# Mutating a helical minibinder against a SUI1 domain-containing protein

Target, a SUI1 domain-containing protein from Pentapetalae (possibly one domain of it): MVELDIQIPSAFDPFAEAEEFGRTGTKDYVHIRIQQRNGKKSLTTIQGLKQDLSADKILKCLKKEFCCNGNVVHDNELGKIIQLQGDQRKKVAHFLVDAGIVQKDQIKIHGF

Starting minibinder, 64 residues: SIVARTQRALIAVMSMSNKEFKRFLRRFRRLLRRNGLSPRSIRIIMRLLRIFHGGDGDEDDDDN

Computed backbone of the complex, before any changes:
Amino acid sequence: MVELDIQIPSAFDPFAEAEEFGRTGTKDYVHIRIQQRNGKKSLTTIQGLKQDLSADKILKCLKKEFCCNGNVVHDNELGKIIQLQGDQRKKVAHFLVDAGIVQKDQIKIHGF
Amino acid sequence: SIVARTQRALIAVMSMSNKEFKRFLRRFRRLLRRNGLSPRSIRIIMRLLRIFHGGDGDEDDDDN
């Protein structure tokens, strides 16, 4: 594993690099985020799942496991993004690890 | 690793026949048990495999 911080283009905090690592690094992380909406219930988003894995099928399983609504959206740069109604961040992280889809050190939970 | 093997299994089952899939599930469940996965993790993985193959994720309980 390479631990070079020399590639930071500004004197910015190295911790900020970790938050955007999934877009600019060579290693893909799965990002779990919370998204607030105009006084509506929040959405949990899941970004960075392997393209080989069908997001629609993973969503189908998540709906059954969490008994929640959800949707898959496509982003030209970020790929398929799973949206779940409510704050499901903790449940999603446990599910992805328990299901053997992602290692826990490859998950980044935002907004905690 | 079991994560890499599970990801490959999810992809592979999409192209299996029903007979191949049932045989594969039995063997894969045994593998997961040998690797010490909890019953909950195994149940979740089996559900995912069924969904990826094309089912509803529930075990077959009525084919009539």

Binder helix 3 lay across the target's Ile58, Cys61, Phe95, Ala99 and Ile101, a hydrophobic patch rimmed by Lys57, Lys60, Lys64, Glu65 and Asp98. Binder helix 1 met the target loops around Leu53 and Gly100.

All structures and outcomes here are computed predictions, not laboratory measurements. Each variant was compared with the reference, the best design up to that point, and only gains were carried forward.

## Helix 3 and the loop before it

L37F enlarged a binder loop leucine that had no steady contact with the target. The prediction was essentially unchanged. Phe37 found no partner either, and a hydrogen bond from binder Ser41 to the backbone of target Asp98 disappeared at no evident cost.

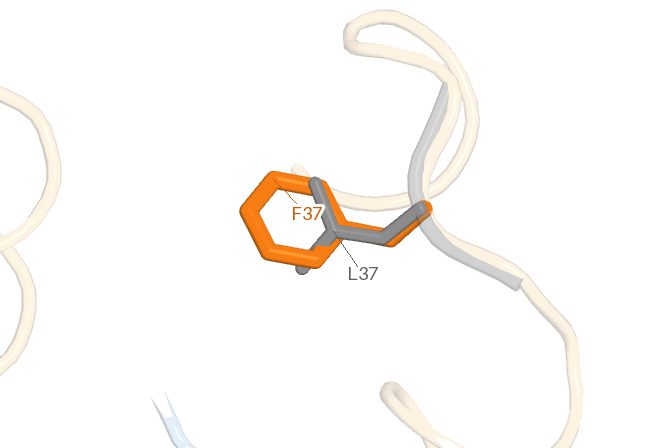
L37F, with the old side chain gray and the new one orange; target residues, blue in other close-ups, are too distant to appear. The close-ups each come from a single predicted structure, whose polar contacts are dashed; the text goes by what most predictions agree on, which may be fewer bonds.

I51Y replaced an isoleucine that rested against target Lys57, Lys60 and Cys61 and hydrogen-bonded to Lys57 through its backbone. The result was a predicted loss. Tyrosine kept those contacts, but binder Arg47 now sat near the like-charged target Lys64, so the bulky ring may have fitted less comfortably.

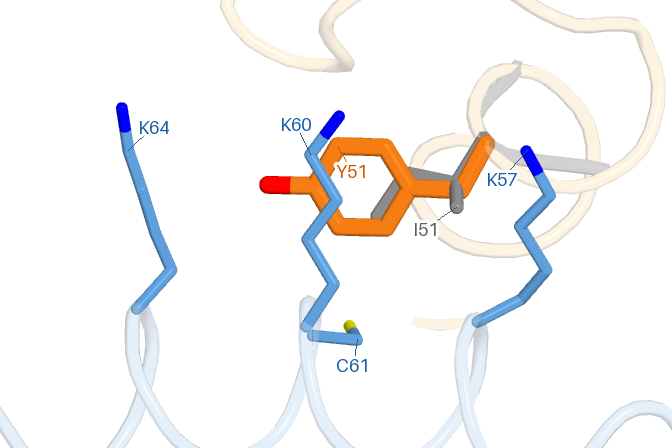
I51Y beside target Lys57, Lys60, Cys61 and Lys64.

I44T put a smaller, polar residue where isoleucine had touched target Phe95 and Ala99. A predicted loss followed. Thr44 reached only Phe95, the binder shifted, and its Ser41 and Arg43 lost their bonds to target Asp98 and Glu65. Isoleucine's hydrophobic bulk probably helped seat the helix.

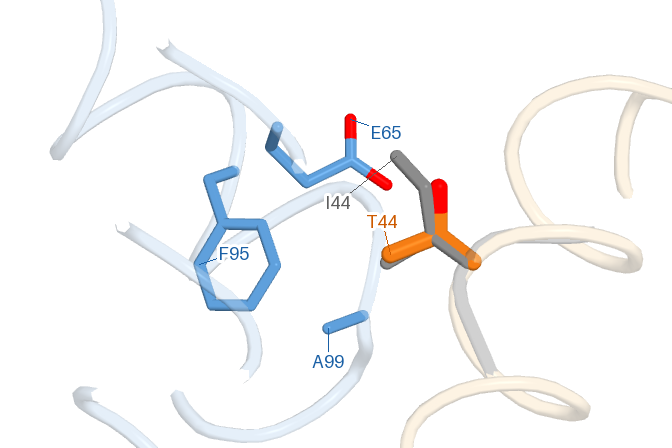
I44T with target Glu65, Phe95 and Ala99.

R47A truncated an arginine that lay along target Cys61 and Lys64 and formed a salt bridge with Glu65. This gave a predicted loss. Alanine made no lasting contact, presumably lacking both the reach and the charge.

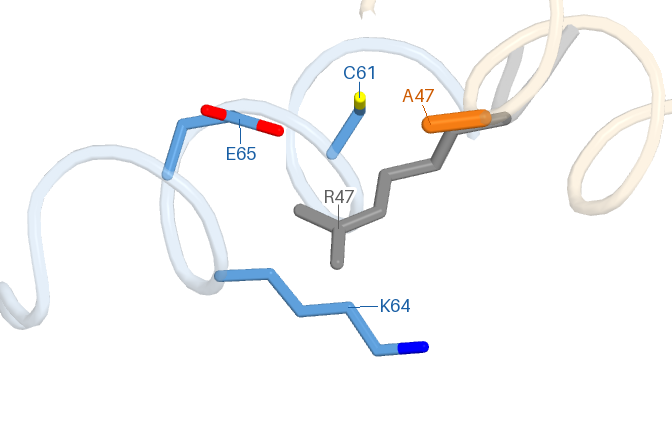
R47A with target Cys61, Lys64 and Glu65.

## Helices 1 and 3 across the site

V3N exchanged a valine nestled against target Gly100 and Gln103 for asparagine. The predicted loss was large, and the binder could no longer be placed reliably. An amide is costly to strip of water and may have been unsuitable for this snug contact.

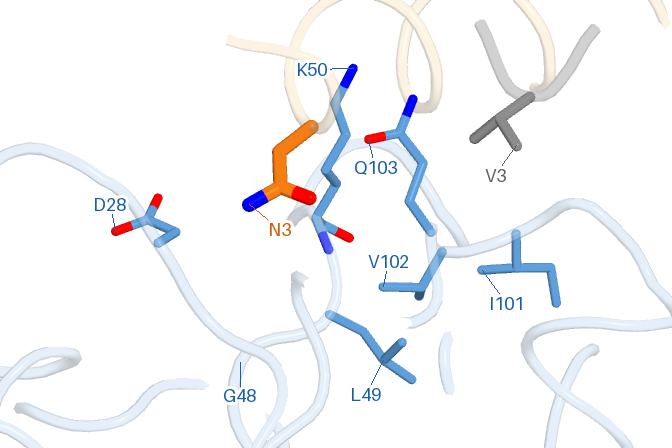
V3N overlaid on the reference pose, near target Lys50, Ile101, Val102 and Gln103.

R47N substituted a short amide for the arginine spanning target Cys61, Lys64 and Glu65. It came out as a predicted loss. Asn47 only grazed Cys61, and binder Ser41 lost its hydrogen bond. Polarity alone apparently could not replace a long, positive side chain.

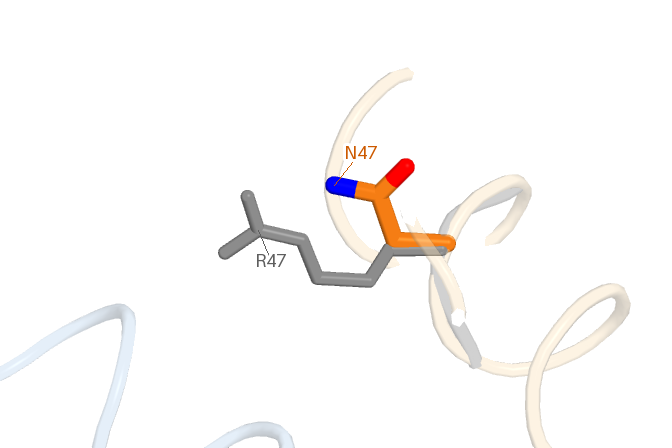
R47N, with no target residue near enough to draw.

T6I made the threonine against target Gly100 larger and nonpolar. Neither gain nor loss was predicted. Isoleucine touched the same glycine, and its extra bulk found no new partner.

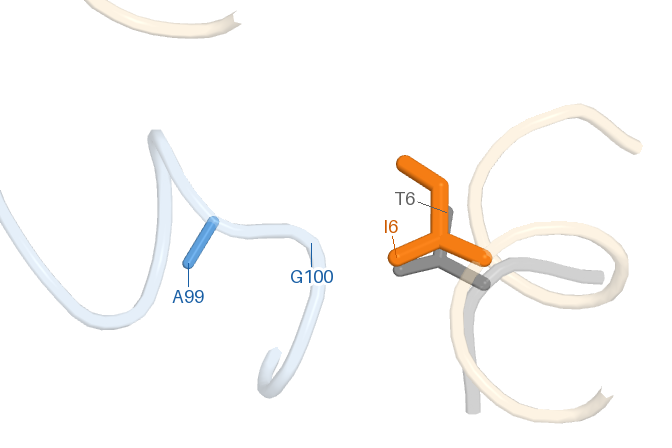
T6I beside target Ala99 and Gly100.

M14E introduced a negative charge where methionine had brushed target Lys57. The prediction stayed about level, although Glu14 formed a salt bridge with that lysine and nearby backbone hydrogen bonds rearranged. Exposed ion pairs often barely repay the water they displace, which may have applied here.

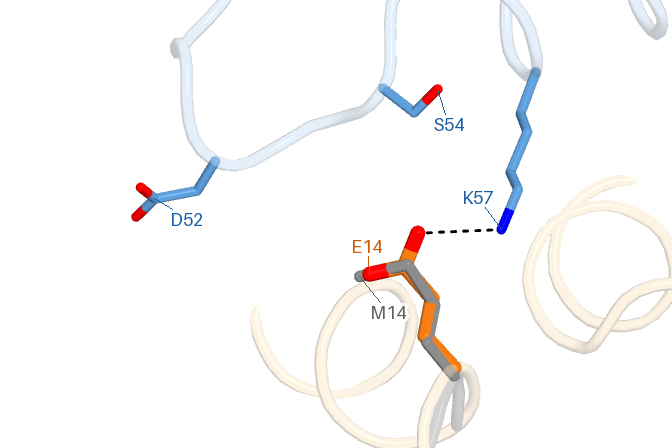
M14E with target Asp52, Ser54 and Lys57.

T6V swapped the hydroxyl of the threonine on target Gly100 for a methyl group. It made no clear predicted difference. Valine kept the Gly100 contact, and in this background the two similar shapes seemed interchangeable.

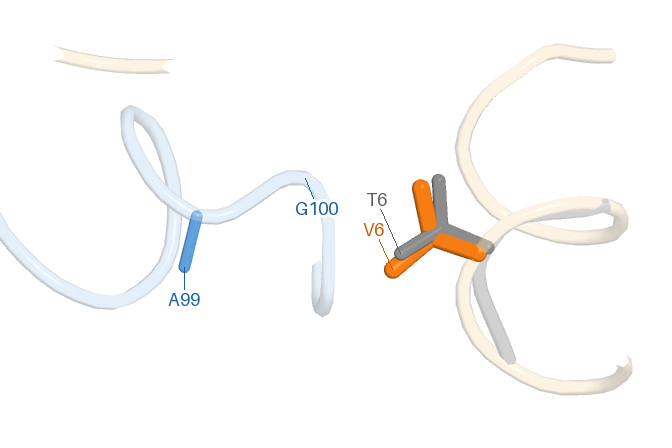
T6V beside target Ala99 and Gly100.

I51E placed glutamate at the isoleucine between target Lys57, Lys60 and Cys61. The variant showed a predicted loss. Glu51 retained the contacts and added a salt bridge to Lys60, while binder Ser41 lost its hydrogen bond. Charge pairing probably did not compensate for partly burying a carboxylate.

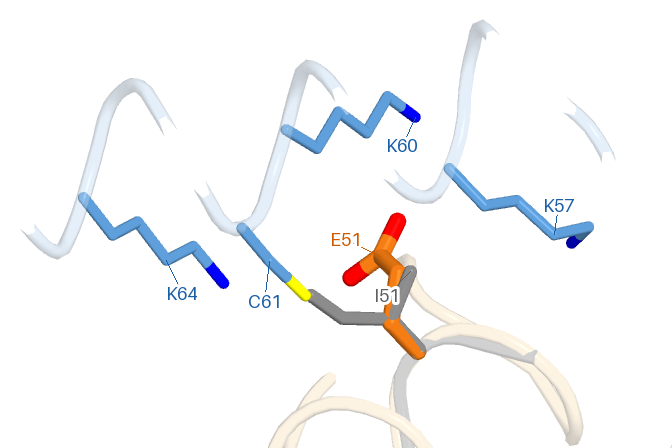
I51E among target Lys57, Lys60, Cys61 and Lys64.

I51Q put a neutral amide in that isoleucine's place against target Lys57, Lys60 and Cys61. Again a loss was predicted. Glutamine kept those neighbours but lost the backbone hydrogen bond, and binder Arg47 left target Lys64. Together, the substitutions suggested that the cysteine and the lysines' hydrocarbon stems preferred a compact aliphatic partner.

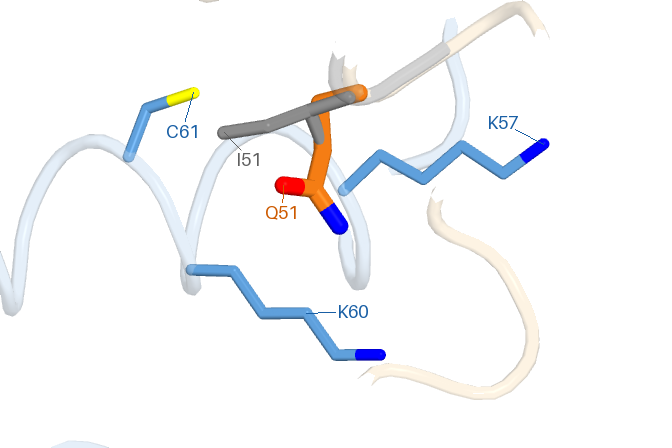
I51Q with target Lys57, Lys60 and Cys61.

Q7H replaced a glutamine that hydrogen-bonded to the backbone of target Ile101. This brought a predicted gain and became the reference. His7 instead lay against target Lys50 and Leu53 and hydrogen-bonded to Asp52. Its ring likely suited this loop by offering both a flat packing surface and polar nitrogens.

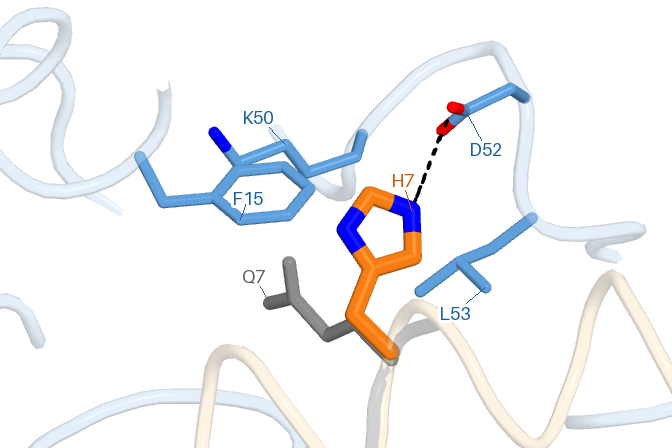
Q7H with target Phe15, Lys50, Asp52 and Leu53.

F52Q, made on the Q7H reference, removed a ring that contacted target Leu53, Lys57 and Ile58. A large predicted loss resulted. Gln52 touched only Lys57, taking over the backbone hydrogen bond from binder Ile51. Uncovering the hydrophobic Leu53 and Ile58 was the likely cost.

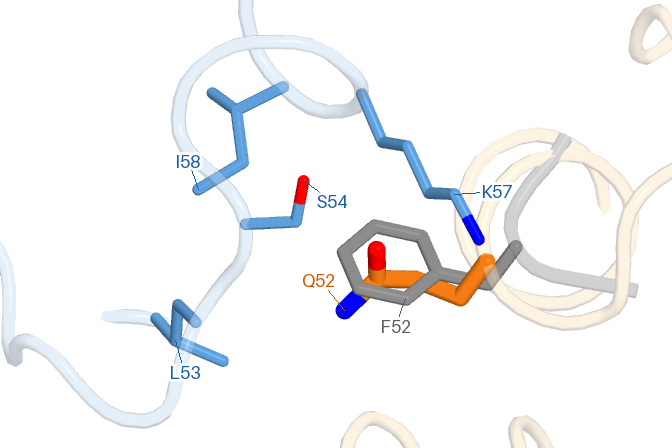
F52Q with target Leu53, Ser54, Lys57 and Ile58.

V3T introduced a hydroxyl at the valine that now touched target Gly100, Val102 and Gln103. The predicted loss was severe, leaving no dependable binding arrangement. Because threonine nearly matches valine in shape, this and V3N pointed to a need for nonpolar character.

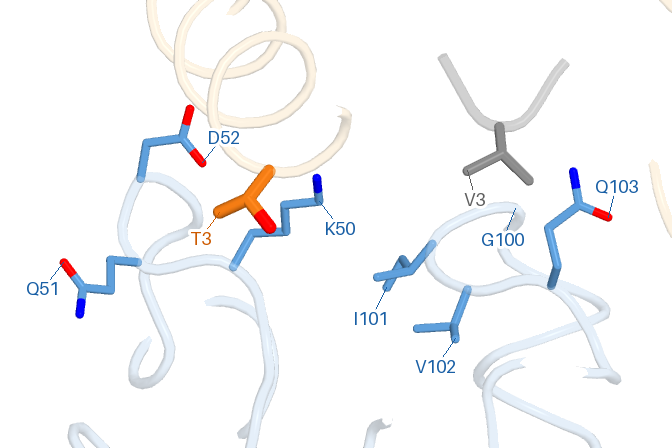
V3T overlaid on the reference pose, near target Lys50 to Asp52 and Gly100 to Gln103.

T6V was tried again with His7 present and the threonine still on target Gly100. This time it produced a predicted gain, making T6V/Q7H the reference. Valine still touched only Gly100, so the contacts did not explain the difference. His7 may have subtly changed how helix 1 sat.

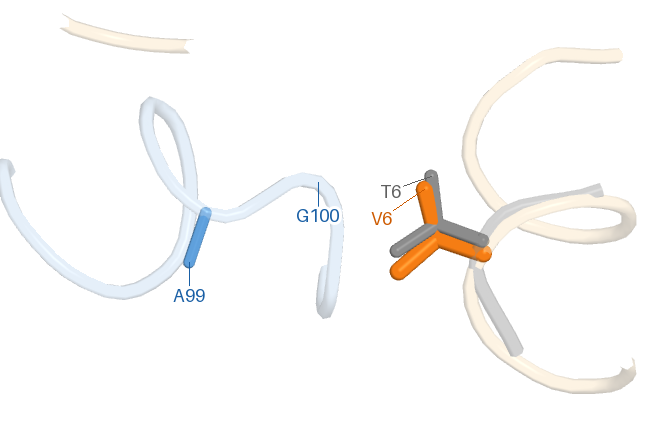
T6V in the Q7H background, beside target Ala99 and Gly100.

## Helix 2

L25K put a charge on a binder position with no persistent target contact. A gain was predicted, and the reference became T6V/Q7H/L25K. Lys25 also stayed clear of the target, but binder Arg5 acquired a hydrogen bond to the backbone of target Phe15. Any benefit was probably indirect.

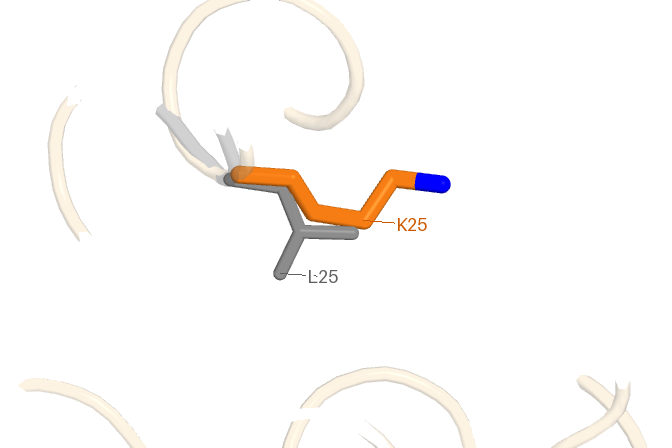
L25K, with no target residue within drawing range.

## Helix 3 and the tail

L48M replaced the leucine against target Cys61 and Ile101 with flexible methionine. The outcome was a predicted loss. Met48 kept both and also reached target Ala99, but binder Val3 left target Gly100, and binder Arg5 lost its bonds to target Phe15 and Glu17. Altered central packing may have disturbed helix 1.

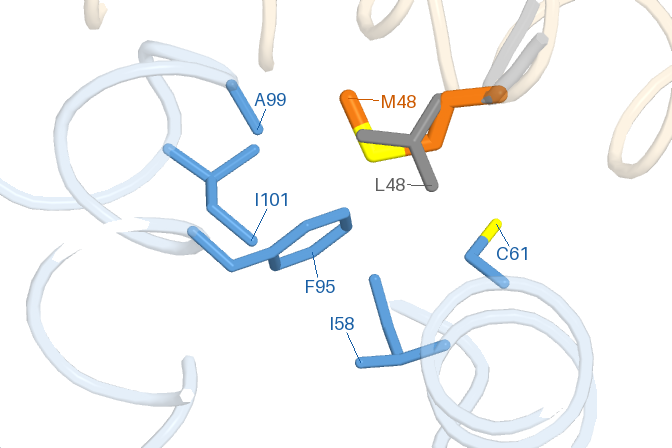
L48M among target Ile58, Cys61, Phe95, Ala99 and Ile101.

D56Q neutralized a binder loop aspartate whose backbone hydrogen-bonded to target Lys64. It led to a predicted loss, with Gln56 making no stable contact. The negative charge may have helped hold the tail near the target's lysines.

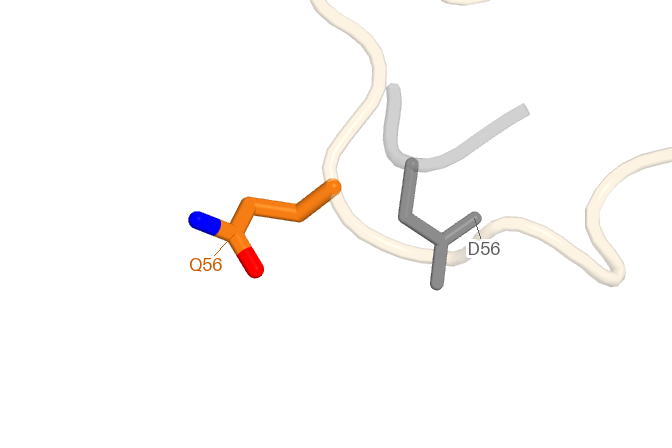
D56Q, with no target residue close enough to show.

## The whole interface

The best design was T6V/Q7H/L25K, a large predicted gain over the start with a confidently modelled interface: SIVARVHRALIAVMSMSNKEFKRFKRRFRRLLRRNGLSPRSIRIIMRLLRIFHGGDGDEDDDDN

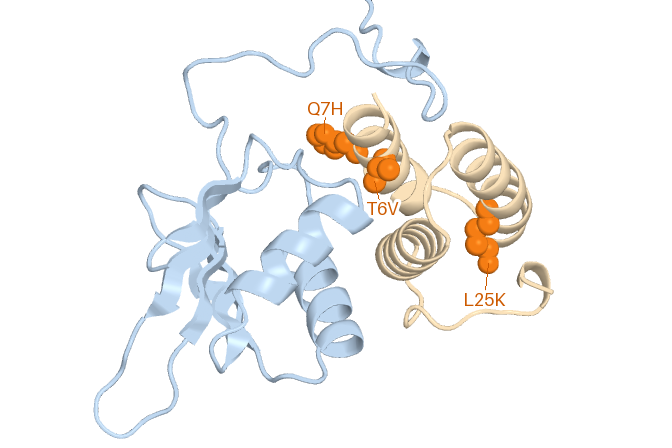
The final complex, with the target pale blue, the binder pale orange and the mutated side chains as orange spheres.

The predictions favored a hydrophobic face on binder helix 3, with branched aliphatic side chains at Ile44, Leu48 and Ile51 and an aromatic ring at Phe52. At the rim, they favored the binder's long, positive Arg47 opposite target Glu65 and its acidic Asp56 near target Lys64.

On binder helix 1, they favored nonpolar Val3, His7 against the target's Lys50 to Leu53 loop, and Val6 once His7 was present. Lysine was preferred to leucine at binder position 25, outside the contact surface. The final model also placed binder Phe24, Arg27 and Phe28 against target Phe15, though no variant tested those positions.

The changes most strongly disfavored were polar residues at binder positions 3 and 52. Polarity at 44 or 51, tyrosine at 51, methionine at 48, a short side chain at 47 and glutamine at 56 also brought predicted losses. New salt bridges to the target's lysines, from binder position 14 or 51, were not enough to improve predicted binding.